Interviewer: The target is a peptidase A2 domain-containing protein from Mytilus galloprovincialis: MVGKSNETHVYVNGKKCKSLIDSGSMVSTISEPTLRYLHPVPTVKTLDEFILSVRVAEGSQLPYHGYVEVNIKVPFHTESMMVPLLVVPETDYNRSVPVIIGTNVLRPIKSTLTCDSQVNIPREWETAFSAMDASITSLVKVNK

The starting nanobody, numbered sequentially rather than by an antibody scheme, is: EVQLVESGGGLVQAGGSLRLSCVASGIKLFFFPIAWYRQPPGNERDWVATIFLSTIKYADSVKGRFTVSRDNAKNTLYLQMNSLEPEDTATYYCWDEQFRIWGQGTLVTVSS

Co-folded model of the target and the binder:
């Protein structure tokens, strides 16, 4: 089933979180209620100086309450990195899948993994990386 | 509308230093991986460095001489270039792959 094939787990500030790998999203998110379970609990920061347009599957704007800077670690690699996550309101979906990993985090993760030839990348991550690269290739039509 | 505007280029003697700036509007730079590229005269664009939040990576040819930094309050990316060599002569660009936006570029000329 579509949603389950793209669902995985990551560690966010040390907390194991169910996540969606979404190669169609330019940004990454965390549900607001999930923040209190992180160690440390991150400070929510404002984005109000700029209008950030984030497209969801239906084309509507993604509501958000700011962002957090968190440490993210994938279970199959020891290196972690600090990433920005948009803080979004709770929905029926993100109650069970609190984290969405978009291309702004997927690209740095992929870059880190390709620098370490000894990493065994799980299929769902390889699929997401391939989908992300194919989308970019189809958008870059620079011949006149 | 997303824009990237580079500045700070100029003529400098070998061994000298320059600091380039890239001012962004329409997006928060720290939210996306942003890169510096350079295009030497008559050549293709070469990757120089990429920054994402606190993670920075450099091309081997510039490691130890170039430093990337970011001022989030000014939404500005910097490239500090030290120990410049004539081979560093190029037009320098900011790049955001997510929005496929290049800046206009800023020319750096290093004289021997």
């Amino acid at each position: 089933m579509v949603g389950k094939s793209n669902e995985t787990h990551v560690y966010v500030n040390g907390k194991k979180c169910k996540s969606l790998i979404d190669s169609g999203s330019m940004v990454s998110t965390i549900s607001e209620p999930t923040l209190r379970y992180l160690h440390p609990v991150p400070t929510v920061k404002t984005l109000d100086e700029f209008i950030l347009s984030v497209r969801v599957a239906e084309g509507s704007q993604l509501p958000y309450h700011g962002y957090v800077e968190v440490n993210i670690k994938v279970p199959f690699h020891t290196e972690s990195m600090m990433v920005p996550l948009l803080v979004v309101p709770e929905t029926d979906y993100n109650r069970s899948v609190p984290v969405i990993i978009g291309t702004n985090v997927l690209r740095p993760i992929k870059s880190t993994l390709t620098c370490d030839s000894q990493v065994n990348i799980p299929r769902e991550w390889e699929t997401a990386f391939s989908a992300m690269d194919a989308s970019i290739t189809s958008l870059v039509k620079v011949n006149k | 509308e997303v824009q990237l505007v580079e500045s700070g280029g100029g003529l400098v003697q070998a061994g000298g230093s320059l600091r380039l700036s890239c001012v962004a509007s329409g997006i928060k730079l720290f939210f996306f991986p942003i890169a510096w590229y350079r295009q030497p005269p008559g050549n293709e664009r070469d990757w120089v460095a990429t920054i994402f939040l606190s993670t920075i990576k450099y091309a081997d040819s510039v490691k130890g001489r170039f430093t990337v930094s970011r001022d989030n309050a000014k939404n500005t990316l910097y490239l500090q270039m030290n120990s410049l060599e004539p081979e560093d002569t190029a037009t320098y660009y900011c790049w955001d792959e997510q929005f496929r936006i290049w800046g206009q570029g800023t020319l750096v000329t290093v004289s021997s």

Designer: Every structure and effect described here is computed, not measured.

Interviewer: Is the interaction likely to be reinforced by changing the binder's lysine 28 to isoleucine and glutamine 98 to glutamate?

Designer: Yes, likely reinforced, and this becomes the running best. In CDR1, Ile28 keeps lysine's contacts with the target's Leu47 and Phe50 and adds Leu52 and Val142, all hydrophobic partners. In CDR3, Glu98 retains the hydrogen bond to the target's Thr103, and adds packing against Met26 and a salt bridge with Arg107. Either replacement could be responsible.

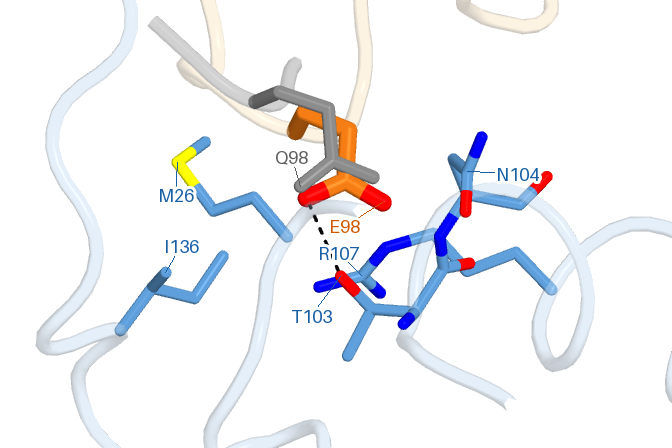
Glutamine 98 to glutamate near the target's Thr103 and Arg107, with the old side chain gray, the new one orange and target residues blue. Here and below, any dashes link polar atoms that lie close in one sampled model; the discussion ignores those that don't recur across predictions.

Interviewer: Does the variant with phenylalanine 30 to serine and phenylalanine 52 to glutamine lose affinity?

Designer: Yes, predicted affinity is lost. Phe30 lies against the target's Tyr67, which serine only grazes. Phe52, in CDR2, covers the target's Val83, Pro84, Asn104, Val105 and Pro108, whereas glutamine just brushes Arg107 and Pro108. The binder shifts, and its Phe31 loses a backbone hydrogen bond to the target's Asn104. Lost hydrophobic packing is a plausible cause.

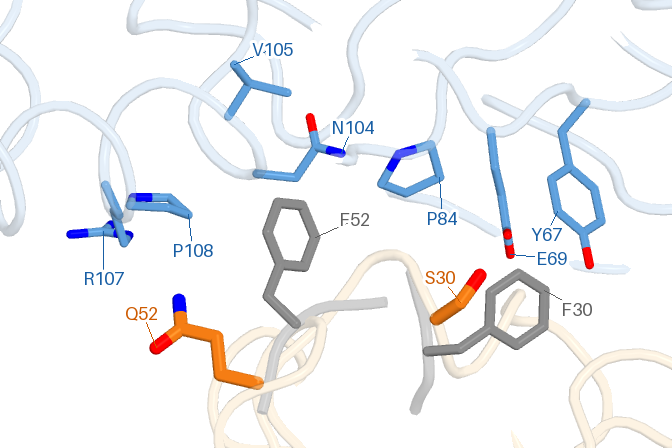
Phenylalanine 30 to serine and phenylalanine 52 to glutamine, with the target's Tyr67, Pro84 and Pro108.

Interviewer: How would phenylalanine 30 to leucine change engagement with the target?

Designer: It strengthens predicted engagement and is carried forward. Both side chains rest on the target's Tyr67, so the contacts don't explain the gain, though this CDR1 position apparently needs no aromatic ring.

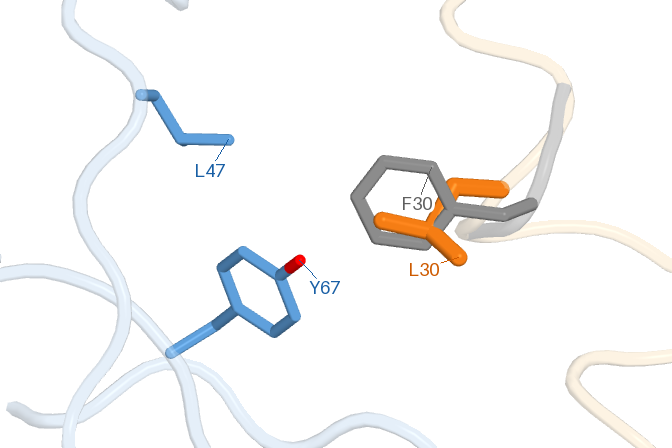
Phenylalanine 30 to leucine, with the target's Leu47 and Tyr67.

Interviewer: Tell me if isoleucine 27 to glutamate compromises binding.

Designer: No, modelled binding is intact, but no better, so Ile27 stays. This CDR1 residue has no lasting target contact, and glutamate only skims the target's Val142. Its place at the margin may explain the tolerance.

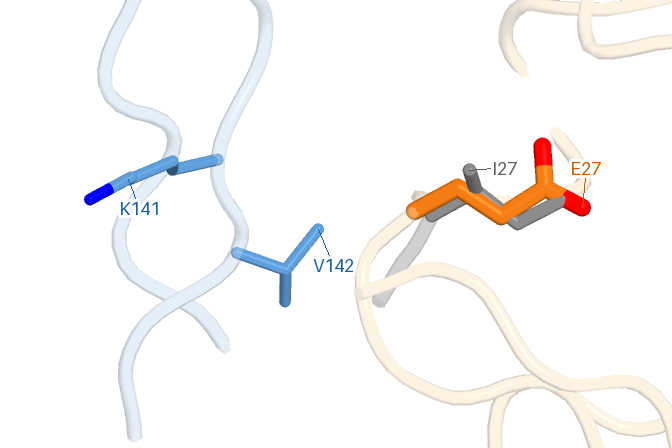
Isoleucine 27 to glutamate, with the target's Lys141 and Val142.

Interviewer: Does glutamate 98 to asparagine tend to improve or spoil binding?

Designer: It seems to do neither in the prediction, and Glu98 remains. Asparagine gives up the salt bridge but hydrogen-bonds to the target's Thr103 and Arg107, while still touching Met26. That suggests a neutral polar group can stand in for the charge.

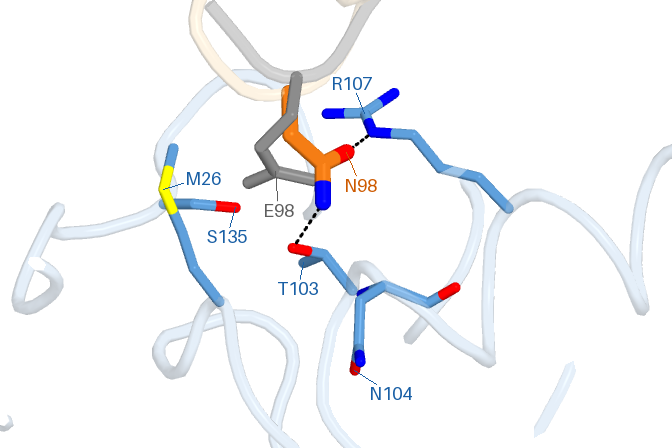
Glutamate 98 to asparagine, with the target's Met26, Thr103 and Arg107.

Interviewer: True or false: with phenylalanine 52 to tryptophan, the nanobody no longer binds as well as the running best.

Designer: True, it is expected to bind less well. Tryptophan covers the same target patch, from Val83 and Pro84 across to Pro108, while the binder's Glu97 loses its packing against the target's Arg107. The larger ring may fit less comfortably, although the contacts don't establish that.

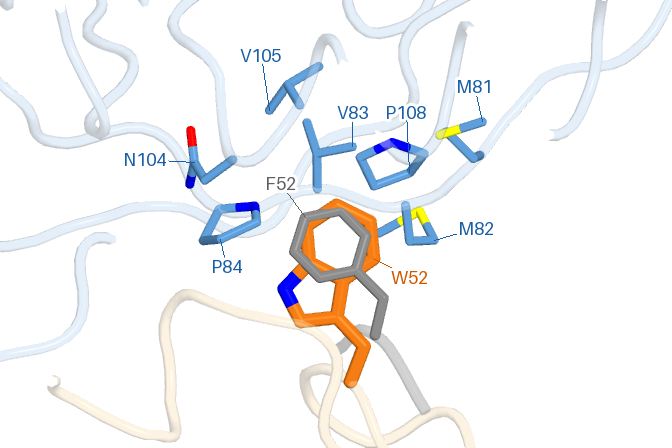
Phenylalanine 52 to tryptophan, with the target's Val83, Pro84, Val105 and Pro108.

Interviewer: Is the interaction likely to be reinforced by phenylalanine 52 to tryptophan together with leucine 53 to valine?

Designer: No, likely undermined. Trp52 reaches the target's Met81, but next door in CDR2, the shorter Val53 loses leucine's contact with Met82 while keeping Glu69, Val83 and Pro84. The binder's Glu97 again loses its packing on Arg107. Tryptophan is unfavorable alone, so valine's share is unclear. Neither is kept.

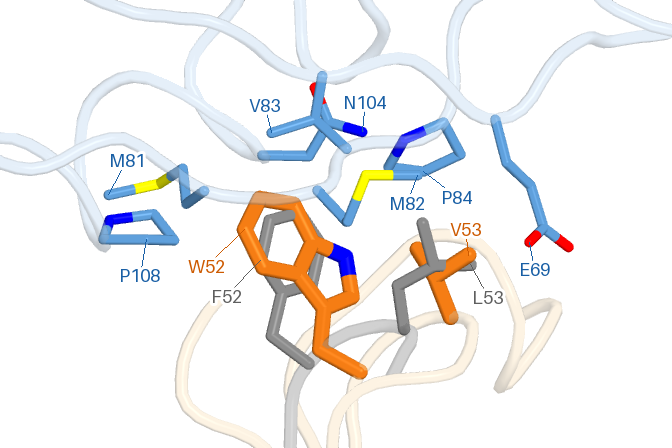
Phenylalanine 52 to tryptophan and leucine 53 to valine, with the target's Glu69, Met81 and Met82.

Interviewer: Does the variant with proline 33 to valine and phenylalanine 99 to histidine lose affinity?

Designer: No, it gains predicted affinity and becomes the running best. Val33, in CDR1, sits against the target's Pro108 as proline does, and His99, in CDR3, takes over phenylalanine's contact with the target's Met26. With the same partners as before, the contacts explain neither the gain nor which replacement supplies it.

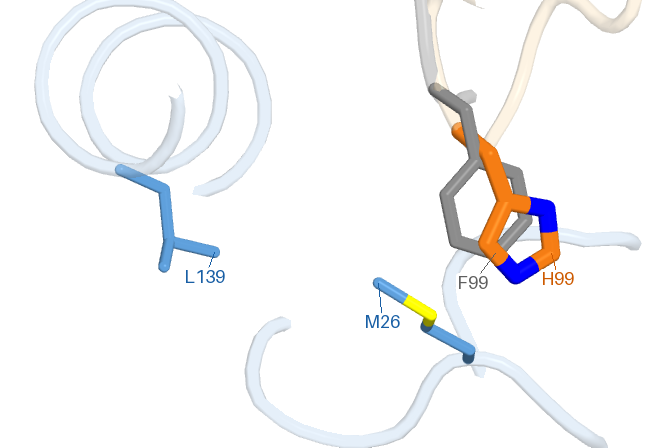
Phenylalanine 99 to histidine, with the target's Met26 and Leu139.

Interviewer: How would serine 54 to isoleucine change engagement?

Designer: It leaves computed engagement about unchanged, so serine stays. Ser54, in CDR2, hardly reaches the target's Met82, and isoleucine settles against it. Extra hydrophobic contact here seems to add little.

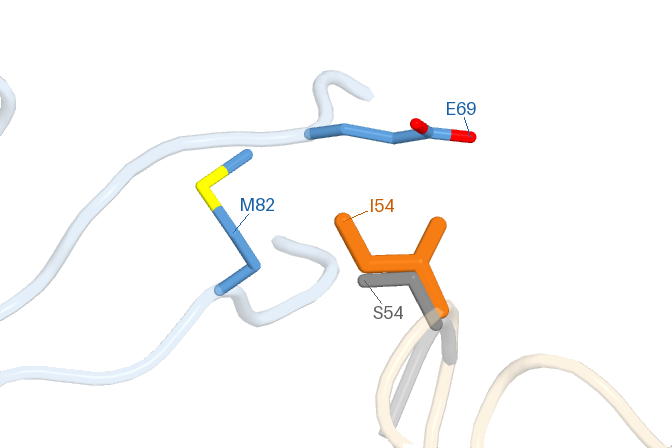
Serine 54 to isoleucine, with the target's Glu69 and Met82.

Interviewer: Tell me if phenylalanine 31 to tryptophan compromises binding.

Designer: No, predicted binding holds about level, and Phe31 is retained. This CDR1 ring nestles among the target's Leu47, Tyr67, Pro84 and Leu86. Tryptophan loses Leu47, but gains packing on Leu85 and Asn104 and a hydrogen bond to the backbone of Met26. Its own backbone still bonds to Asn104. The gains and the loss may offset each other.

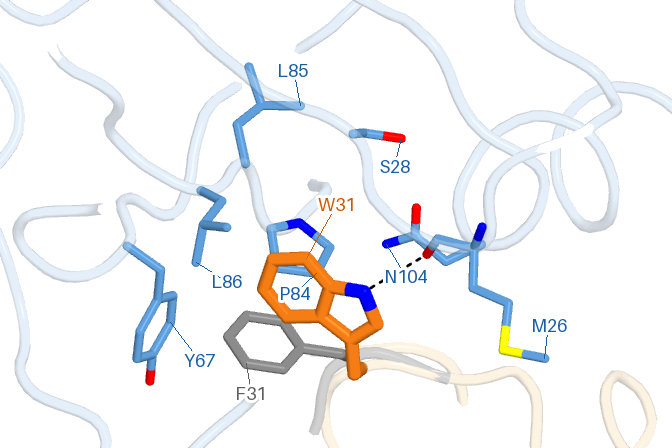
Phenylalanine 31 to tryptophan, with the target's Met26, Tyr67, Pro84, Leu85 and Leu86.

Interviewer: Could you let me know whether phenylalanine 31 to serine tends to improve or spoil binding?

Designer: It spoils predicted binding badly, so Phe31 stays. No reliable bound arrangement emerges, leaving no new contacts to describe. Serine is small and polar, and presumably cannot fill the hydrophobic site the ring occupies, which points to position 31 as an anchor.

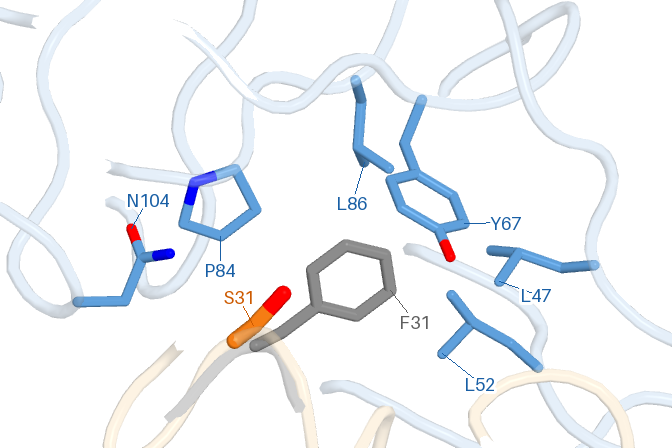
Phenylalanine 31 to serine, with the target's Leu47, Tyr67, Pro84 and Leu86.

Interviewer: True or false: with phenylalanine 31 to tyrosine and valine 33 to threonine, the nanobody no longer binds as well as the running best.

Designer: True, it binds less well in the model. Tyr31 trades the target's Leu47 for Leu52 and keeps the other contacts, while Thr33 has only a faint touch on Pro108, where valine packs. Each puts a hydroxyl beside nonpolar surface, which may be costly, but their effects can't be separated.

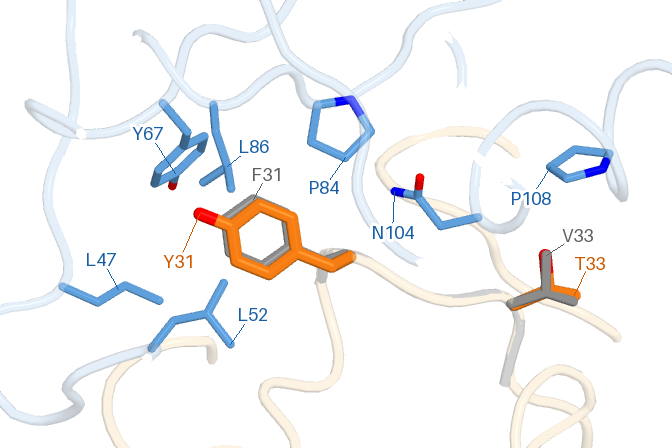
Phenylalanine 31 to tyrosine and valine 33 to threonine, with the target's Leu47, Leu52 and Pro108.

Interviewer: Is the interaction likely to be reinforced by valine 33 to methionine?

Designer: No, likely left as is, and valine stays. Methionine keeps the contact with the target's Pro108 and extends to Arg107. The position seems to have room for a longer nonpolar side chain without rewarding it.

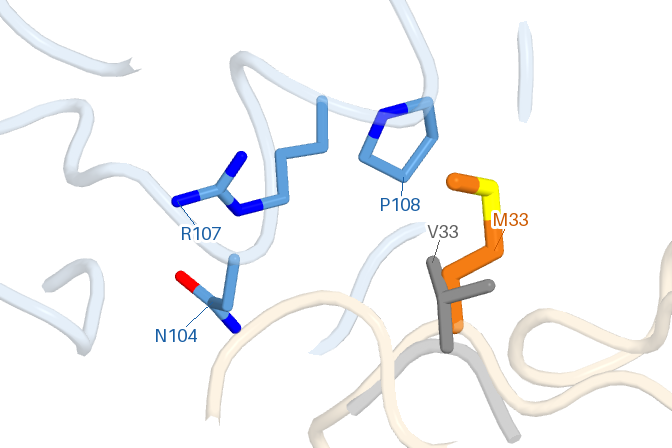
Valine 33 to methionine, with the target's Arg107 and Pro108.

Interviewer: Does the glutamate 98 to isoleucine variant lose affinity?

Designer: Yes, modelled affinity drops. Isoleucine lies against the target's Met26, Thr103, Asn104 and Arg107, but forms neither the hydrogen bond nor the salt bridge. Since asparagine is tolerated, the likelier problem is the missing hydrogen bonding rather than the missing charge.

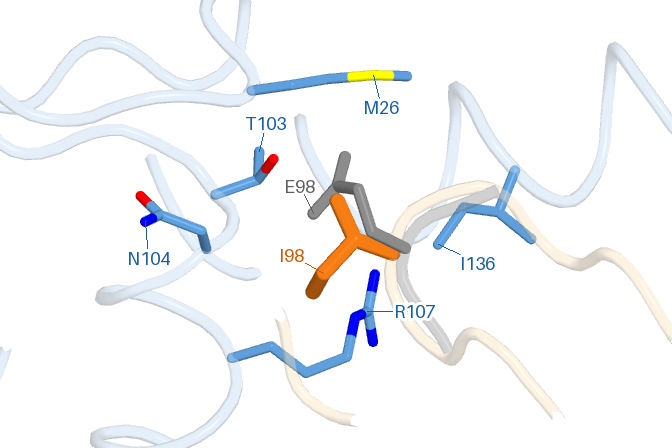
Glutamate 98 to isoleucine, with the target's Met26, Thr103, Asn104 and Arg107.

Interviewer: How would phenylalanine 32 to isoleucine, with leucine 53 to tyrosine, change engagement?

Designer: The pair weakens predicted engagement and is not kept. Phe32, in CDR1, rests on the target's Met26 and Asn104, whereas isoleucine holds no steady contact. Tyr53 gives up the target's Val83, gains Tyr67 and hydrogen-bonds to Glu69. The lost ring may outweigh that new bond, though tyrosine could itself be unfavorable.

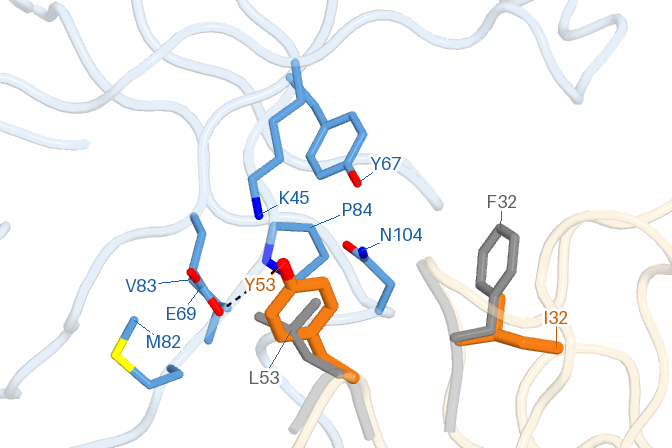
Phenylalanine 32 to isoleucine and leucine 53 to tyrosine, with the target's Tyr67, Glu69 and Asn104.

Interviewer: Tell me if glycine 26 to threonine, with phenylalanine 52 to arginine, compromises binding.

Designer: Yes, predicted binding is severely compromised. The binder's Gly26, in CDR1, has no stable contact, and threonine merely grazes the target's Val140, Lys141 and Val142. Arg52 keeps only Pro108 from phenylalanine's patch. The nanobody shifts, and its Phe31 loses both the target's Leu47 and the bond to Asn104. A charge on that largely hydrophobic patch is a plausible cause, but losing glycine's flexibility could also matter.

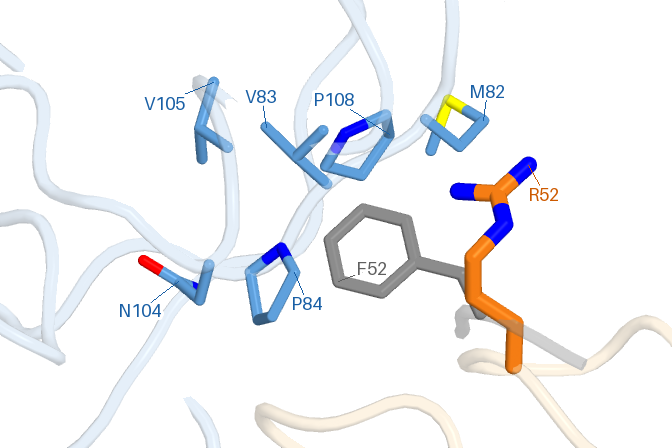
Phenylalanine 52 to arginine, with the target's Val83, Pro84, Val105 and Pro108.

Interviewer: Which design comes out best overall?

Designer: The one carrying Ile28, Leu30, Val33, Glu98 and His99. Its interface is confidently modelled, and it is predicted to bind far better than the start: EVQLVESGGGLVQAGGSLRLSCVASGIILLFFVIAWYRQPPGNERDWVATIFLSTIKYADSVKGRFTVSRDNAKNTLYLQMNSLEPEDTATYYCWDEEHRIWGQGTLVTVSS

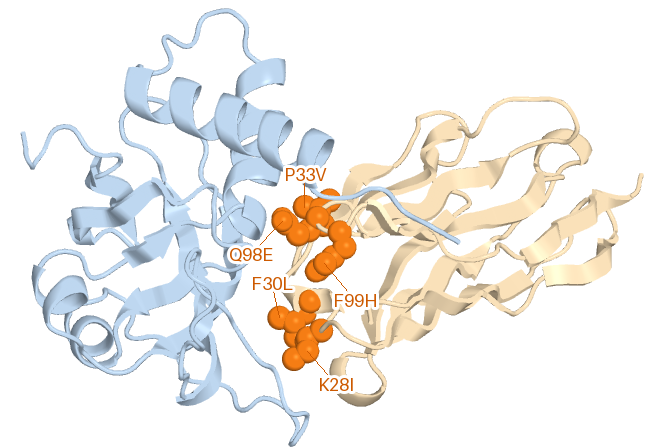
The final complex, with the target pale blue, the binder pale orange and side chains that differ from the start as orange spheres.

Interviewer: What does this target want from a binder?

Designer: The predictions favor a hydrophobic core with a polar flank. Binder position 31 needs a large aromatic, phenylalanine or tryptophan, against the target's Tyr67, Pro84 and Leu86. Position 52 does best with phenylalanine, across the target's Val83, Pro84, Val105 and Pro108. Position 98 favors a hydrogen-bonding side chain, glutamate or asparagine, facing the target's Thr103 and Arg107.

Around these, leucine suits position 30, and valine or methionine suits 33. Ile28, Phe32, Leu53 and His99 belong to the best design, though none is tested alone.

The predictions argue against serine at 31, tryptophan at 52 and isoleucine at 98. Polar or charged residues at 52 also look unfavorable, although they appear only in paired replacements. Extra contact alone, as at 33 and 54, brings no predicted gain.